# Nanobody Design Against a DUF3892 Domain

The target was a DUF3892 domain-containing protein from Cytophagales, and its sequence here may represent just one domain.

Target sequence: MARRQVKCTTKDSMKEVTHVGGQDNYGIRFYESEPDAIHHIENGIHTYFTYADGHQAEVNVVIINGRKHLRTSSDGTTRNNLSKLPDC

Its site comprised strand residues K7, C8, T10, G21 to Q23 and G27 to Y31, together with loop residues Y26 and P86 to C88. The binder was a 117-residue nanobody. Both chains are numbered sequentially, without an antibody numbering scheme.

Starting design: QVQLQESGGGLVQPGGSLRLSCAASGSTSGINDGGWYRQAPGKQRELVAAIYPSGWTDYADSVKGRFTISRDNAKNTVYLQMNSLKPEDTAVYYCTAFNRALNKEYWGQGTQVTVSS

Modelled complex:
């Protein structure tokens, strides 16, 4: 099990996240599809977070319009929104 | 198979500069991401710099503003320009290449960088 910082994303033409990338607490790089990251979260294989402006946010699985997505936990701002991360 | 060959390491005085090169050969068509790691004696290996297909670069805080990663895709070569070198930059530097489709990271053998008066 690793704790993975999501540092960048790949997005489709509709600006929806399709992949997440970054590095884990052991310094190992990762790049994986949203479905794979969802699988890792739901099965307790890895945990994921974002970090921006001194704030860390957990990445969770949510259901929007019947589909599973990755979203950061809300603090009332968009600072840790996955869509705000640079493209990988 | 991908082989990575580092060059450009050596001994340099504090405040000096070095440019590391990492040439990739073999089955390079699937290589997406480039990077440099370093390991000092008794320390864990750390990511120094990464470069992604989007052109985005990421750096360790300790090297920001001093090191620059770049890539020449025509030569299958990744570079690390290291300026304003400090004794704490002394380490073995490893280049890496990542194939996203195979989820596989390749590593060079390492090149020694020593910053000392």
């Amino acid at each position: 099990m690793a704790r993975r910082q999501v540092k960048c994303t790949t997005k489709d033409s509709m600006k929806e996240v399709t992949h997440v990338g970054g590095q884990d607490n052991y310094g190992i790089r990762f790049y994986e599809s949203e479905p794979d990251a969802i699988h890792h979260i739901e099965n307790g294989i890895h945990t994921y977070f974002t970090y921006a402006d001194g704030h860390q946010a957990e990445v969770n699985v949510v259901i929007i319009n019947g589909r599973k997505h990755l979203r950061t936990s809300s603090d009332g701002t968009t600072r840790n929104n996955l869509s705000k991360l640079p493209d990988c | 198979q991908v082989q990575l060959q580092e060059s450009g390491g050596g001994l340099v005085q504090p405040g000096g500069s070095l440019r590391l090169s990492c040439a990739a050969s073999g089955s390079t068509s699937g290589i997406n991401d480039g990077g440099w790691y370093r390991q000092a004696p008794g320390k864990q290996r750390e990511l120094v710099a990464a470069i992604y297909p989007s052109g985005w670069t990421d750096y360790a805080d300790s090297v920001k503003g001093r090191f620059t990663i770049s890539r020449d895709n025509a030569k299958n070569t990744v570079y690390l320009q290291m300026n304003s070198l400090k004794p704490e930059d002394t380490a073995v530097y490893y280049c890496t290449a990542f194939n996203r489709a195979l989820n596989k990271e390749y590593w060079g053998q390492g090149t020694q960088v020593t910053v000392s008066s």

All structures and binding outcomes described here were computed, not measured.

Initially, the binder's CDR2 loop lay against target K7, C8 and P86 to C88, while its framework met target Q23 and G27. Binder G34, T96 and E105 made polar contacts with target R29, and binder R100 rested on target Y31. Each candidate was one edit to the running best, which began as this design.

## 1. R to E at position 100

What R to E at position 100 produced was essentially unaltered predicted binding. In CDR3, the arginine had packed against target Y31. Glutamate kept that contact and also packed against and hydrogen-bonded to target H19, which may have compensated for losing arginine. The edit was not kept.

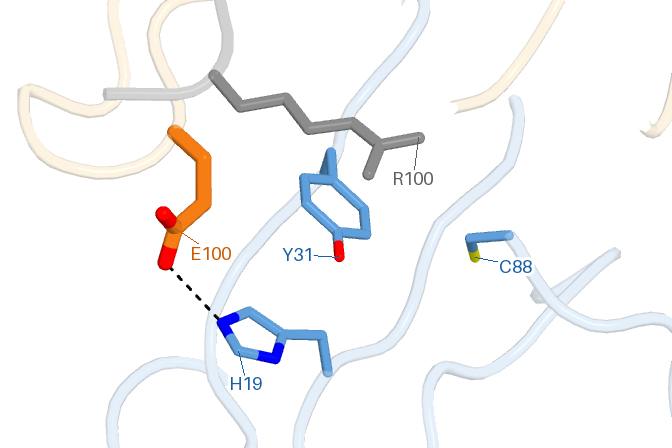
R to E at position 100 with target H19, Y31 and C88, showing the old side chain in gray, the new in orange and target residues in blue. These views use one predicted model apiece and draw its polar contacts as dashes; the description keeps to bonds found in a majority of the models.

## 2. P to R at position 53

In the variant with P to R at position 53, predicted recognition of the target was improved over the running best. Both residues only grazed target C88, so direct contact did not explain the gain. Next door in CDR2, binder Y52 gained packing against target C8 and R29, while binder Y37 moved its hydrogen bond from the backbone of target G27 to that of R29. Removing proline's backbone constraint may have let the loop settle. This candidate became the running best.

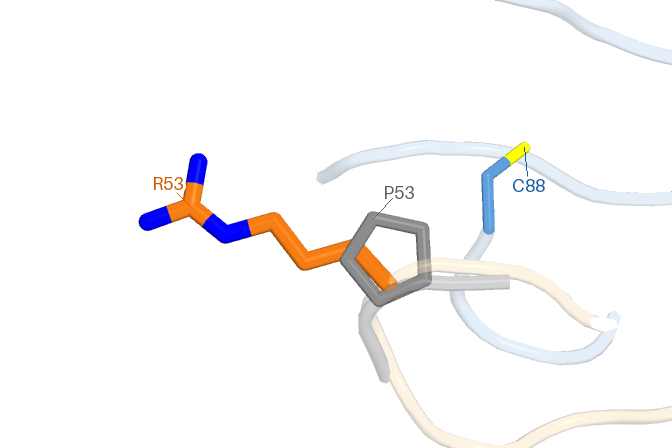
P to R at position 53, beside target C88.

## 3. W to Y at position 56

So, W to Y at position 56 versus the running best: the variant was predicted to bind tighter. This CDR2 tryptophan had covered target K7, C8 and P86, and tyrosine retained the latter two. Binder L47 gained a backbone hydrogen bond with target G27 and packing on R29, and binder D58 hydrogen-bonded to target Q23. The smaller ring plausibly allowed closer seating while still covering the nonpolar patch. The edit was carried forward alongside R53.

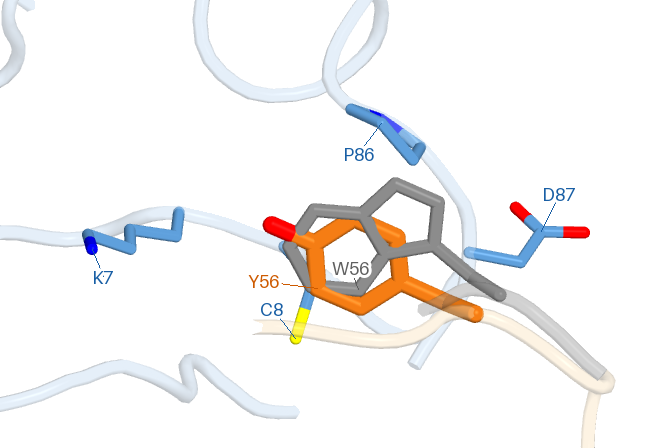
W to Y at position 56, with target K7, C8, P86 and D87.

## 4. R to Y at position 100

The modelled outcome of R to Y at position 100 was a less stable complex. By now, the arginine both packed on target Y31 and hydrogen-bonded to it and to the C88 backbone. Tyrosine packed against both residues but made neither bond. The pose shifted, and binder G34 and Y37 lost their hydrogen bonds to target R29. Ring packing apparently could not replace arginine's polar contacts, and R100 stayed.

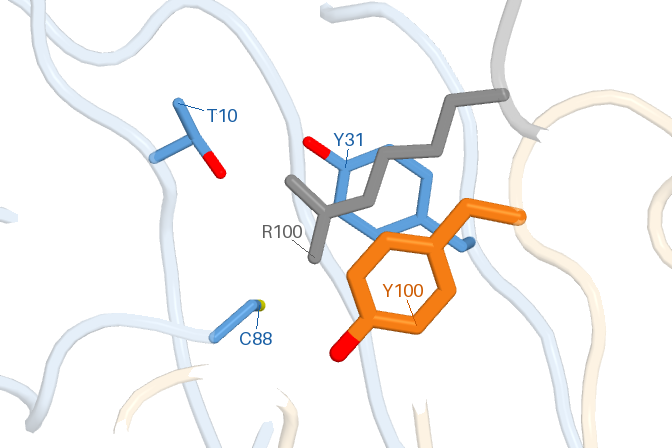
R to Y at position 100, with target T10, Y31 and C88.

## 5. Y to W at position 59

The predicted affinity class for Y to W at position 59 was about unaltered. The CDR2 tyrosine had scarcely reached target K7 and Q23. Tryptophan hydrogen-bonded to Q23 through its backbone, which any residue could supply, so the larger ring seemed to add little. The running best stood.

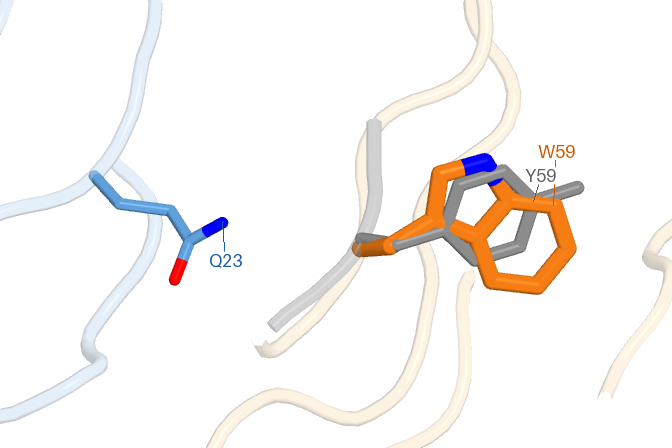
Y to W at position 59, near target Q23.

## 6. T to L at position 96

What T to L at position 96 produced was weaker predicted binding. The CDR3 threonine had hydrogen-bonded to target R29, whereas leucine, lacking a hydroxyl, made only glancing contact. Binder G34 lost its hydrogen bond to R29 and binder E105 its salt bridge, although binder D33 gained one. A bulkier, nonpolar neighbor probably disturbed the polar surroundings of this arginine. The edit was dropped.

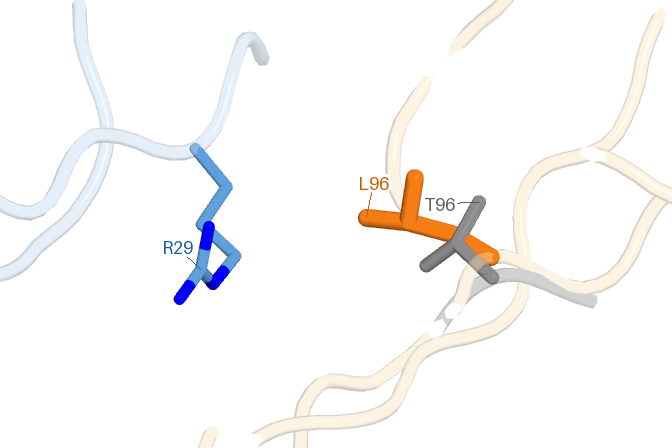
T to L at position 96, near target R29.

## 7. Y to E at position 56

In the variant with Y to E at position 56, predicted recognition was far poorer than in the running best. Glutamate kept the tyrosine's contact with target P86 but lost C8. Binder Y37 and L47 also lost their hydrogen bonds to the target backbone at R29 and G27. A charged group likely suited this nonpolar patch badly, especially near acidic target D87. Y56 was retained.

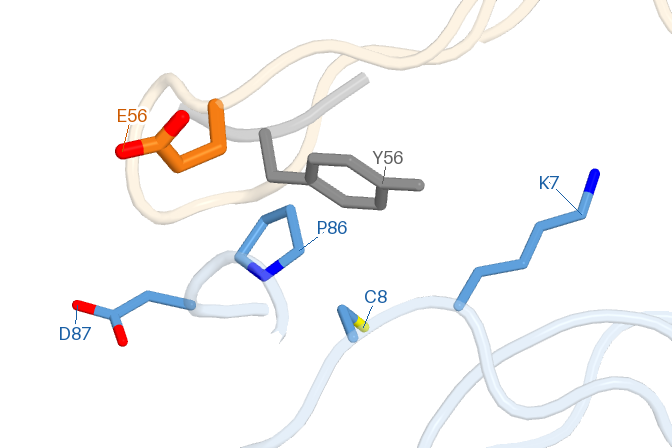
Y to E at position 56, with target K7, C8, P86 and D87.

## 8. Y to D at position 52

So, Y to D at position 52 versus the running best: the variant was predicted to bind far more weakly. The tyrosine had packed against target C8, R29 and C88, linking three separate stretches of chain. With aspartate, no reliable binding pose emerged. A short, charged side chain presumably could not fill the ring's place, and the edit was discarded.

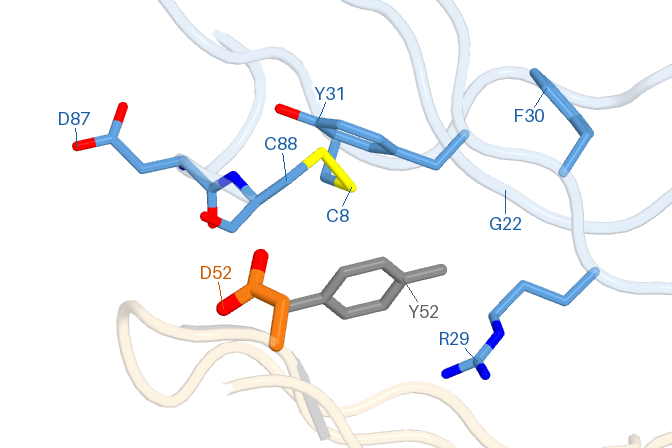
Y to D at position 52, with the variant laid onto the earlier design's pose beside target C8, G22, R29, F30, Y31, D87 and C88.

## 9. R to K at position 100

The computed outcome of R to K at position 100 was a greatly destabilized complex. Lysine preserved the positive charge, the packing on target Y31 and the hydrogen bond to the C88 backbone. Only the hydrogen bond to Y31 disappeared. Arginine's broad guanidinium group may bridge two partners better than a single amine can, though that one difference hardly explained so large a drop. R100 remained.

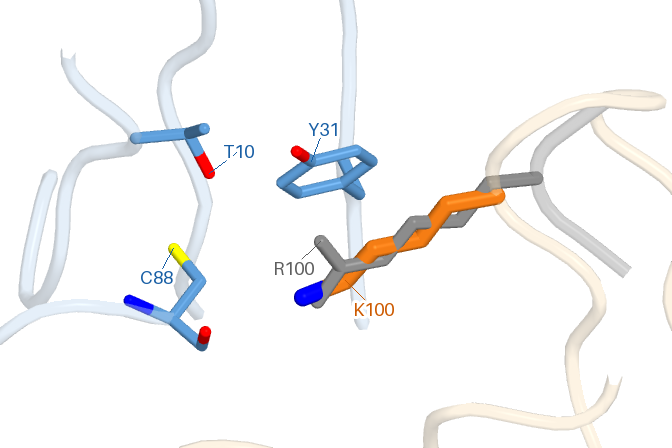
R to K at position 100, with target T10, Y31 and C88.

## 10. E to D at position 105

The predicted affinity class for E to D at position 105 was compromised. Both acids formed a salt bridge from CDR3 to target R29. With the shorter one, however, binder Y37 lost its contacts with target I28 and the R29 backbone, and binder L47 its backbone bond with target G27. Maintaining the bridge may have cost this design some framework fit. The edit was not adopted.

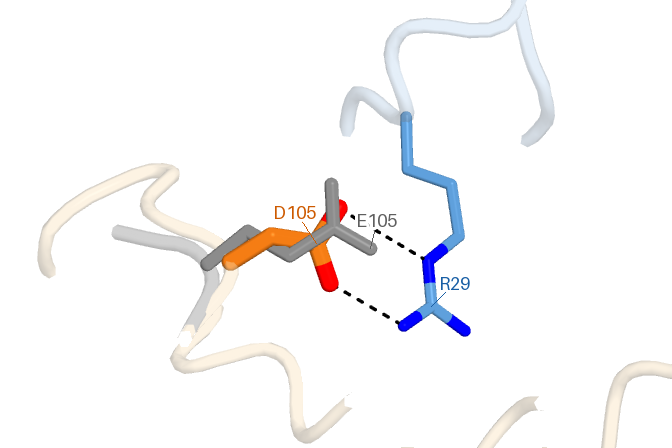
E to D at position 105 near target R29, with the old binder laid onto the new pose.

## 11. Y to Q at position 52

What Y to Q at position 52 produced was far weaker predicted binding. The tyrosine's packing on target C8, R29 and C88 gave way to a complex that could not be modelled with confidence. Glutamine is neutral and longer than aspartate, which suggested that the missing ring mattered more than charge. Y52 stayed.

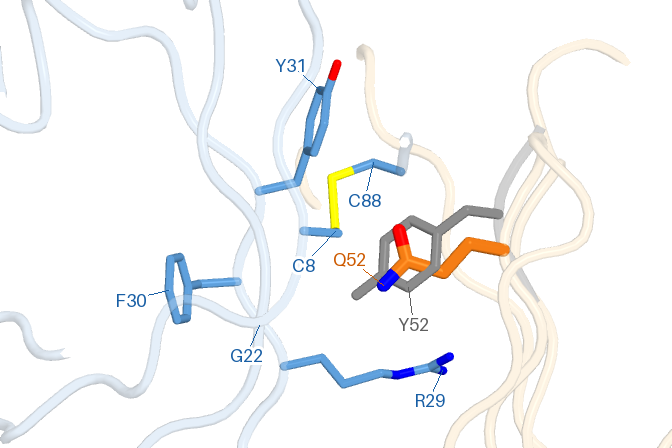
Y to Q at position 52, with target C8, G22, R29, F30, Y31 and C88.

## 12. Y to T at position 56

In the variant with Y to T at position 56, predicted recognition was poorer than in the running best. Threonine held on to target P86 and added a hydrogen bond to the D87 backbone, but did not reach C8. As with glutamate, binder Y37 and L47 lost their bonds to target R29 and G27. The smaller penalty was consistent with losing the ring without adding a charge. The running best was unchanged.

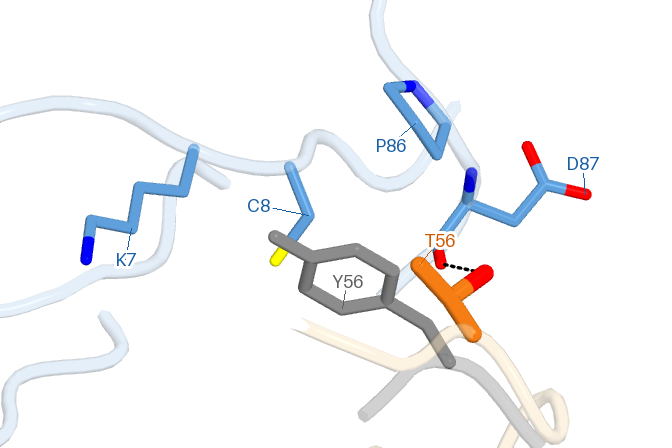
Y to T at position 56, with target K7, C8, P86 and D87.

## 13. R to M at position 100

So, R to M at position 100 versus the running best: the variant was expected to bind far more weakly. Methionine packed on target Y31 and C88 but made neither of arginine's hydrogen bonds. Binder D58 and T96 also lost their bonds to target Q23 and R29, respectively. Length and flexibility seemed insufficient without a suitable polar tip, and the edit was rejected.

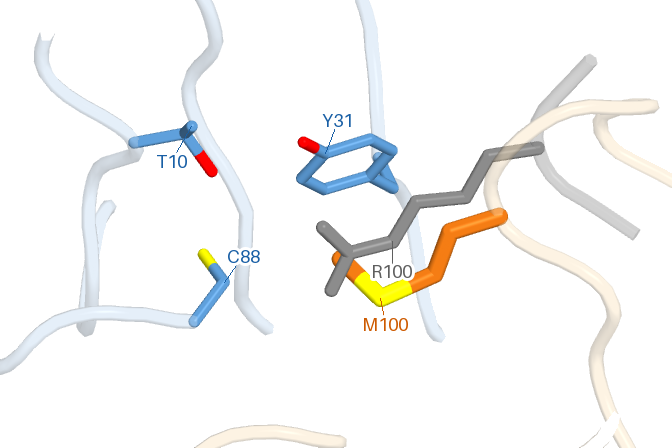
R to M at position 100, with target T10, Y31 and C88.

## 14. R to L at position 53

The modelled outcome of R to L at position 53 was a complex of much the same stability. Leucine, like arginine, only brushed target C88. This supported the idea that the earlier gain came from removing proline rather than adding charge. R53 was kept.

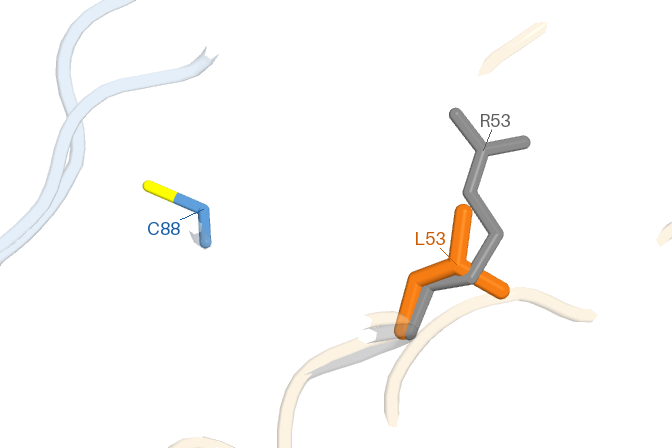
R to L at position 53, beside target C88.

## 15. F to Y at position 98

The predicted affinity class for F to Y at position 98 was improved. Both rings, in CDR3, made only marginal contact with target R29 and Y31. Binder D58 gained packing on target Q23, while binder G34 and T96 lost their hydrogen bonds to target R29. These contacts did not explain the gain, but they suggested that those two bonds were dispensable. This candidate became the running best.

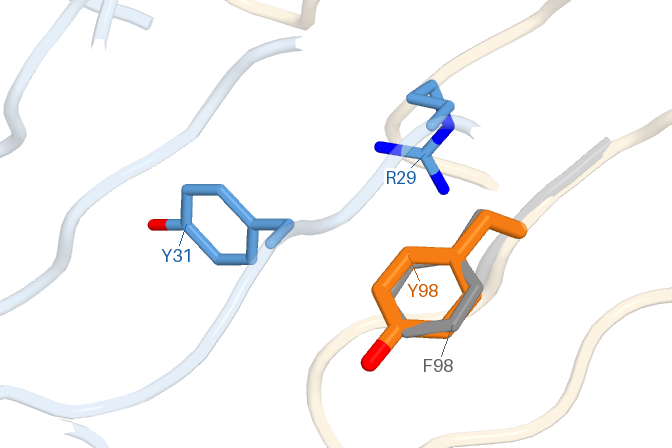
F to Y at position 98, with target R29 and Y31.

## 16. E to D at position 105

What E to D at position 105 produced, now alongside Y98, was essentially unaltered predicted binding. The salt bridge to target R29 again survived, and this time the other contacts held too. The cost of a shorter acid thus appeared to depend on the surrounding design. E105 was retained.

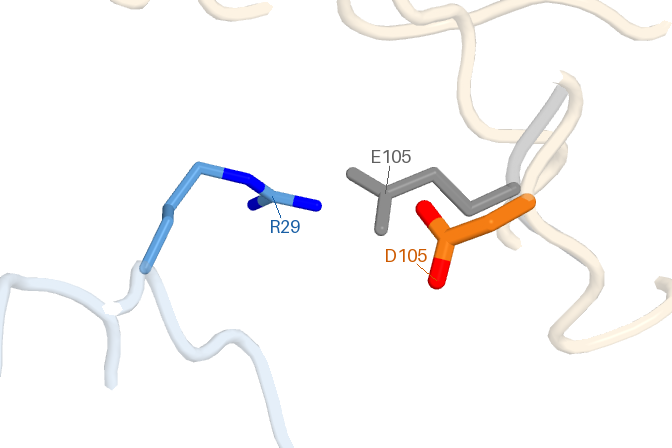
E to D at position 105, near target R29.

## 17. Y to T at position 52

In the variant with Y to T at position 52, predicted recognition was far poorer than in the running best. Where tyrosine had spanned target C8, R29 and C88, threonine yielded no dependable pose. A hydroxyl without the aromatic ring appeared inadequate, and the edit was discarded.

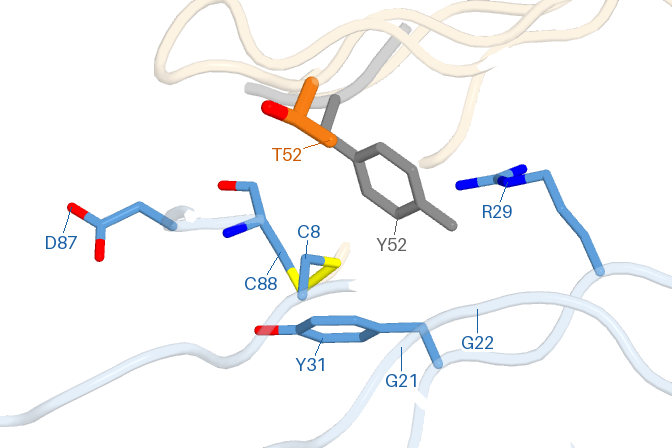
Y to T at position 52, with target C8, G21, G22, R29, Y31, D87 and C88.

## What the predictions favored

The overall best was candidate 15, combining P to R at position 53, W to Y at position 56 and F to Y at position 98. It was predicted to bind far better than the starting design, with a confidently modelled interface.

Final design: QVQLQESGGGLVQPGGSLRLSCAASGSTSGINDGGWYRQAPGKQRELVAAIYRSGYTDYADSVKGRFTISRDNAKNTVYLQMNSLKPEDTAVYYCTAYNRALNKEYWGQGTQVTVSS

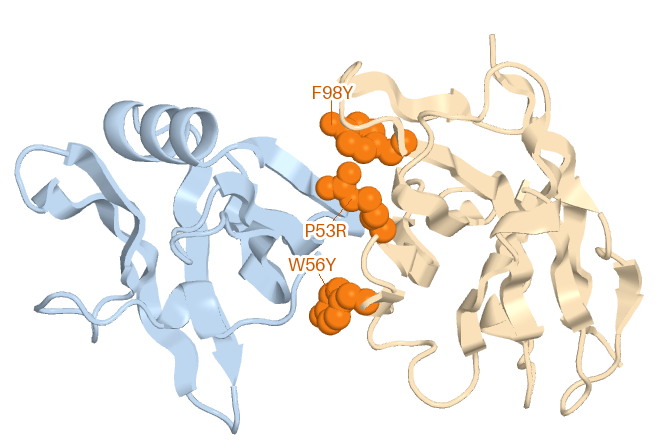
The whole final complex, with the target in pale blue, the binder in pale orange and side chains that differ from the start as orange spheres.

The predictions favored two aromatic residues in the binder's CDR2: Y52 against target C8, R29 and C88, and Y56 over target K7, C8 and P86. In CDR3, they favored arginine at position 100, bonding to target Y31 and the C88 backbone, and an acid at 105 paired with target R29, glutamate being the safer choice. Tyrosine was preferred at 98, for unclear reasons, while position 53 accepted arginine or leucine.

Binder Y37 and L47 held the target strand from G27 to R29, binder S54 bonded to the backbone of target D87 and C88, and binder D58 engaged target K7 and Q23. These positions were never edited, so their preferences remained untested.

The predictions argued against small or polar replacements for the rings at 52 and 56, proline at 53 and leucine at 96. Once R100 had formed its two hydrogen bonds, they also disfavored every replacement tried there, even lysine.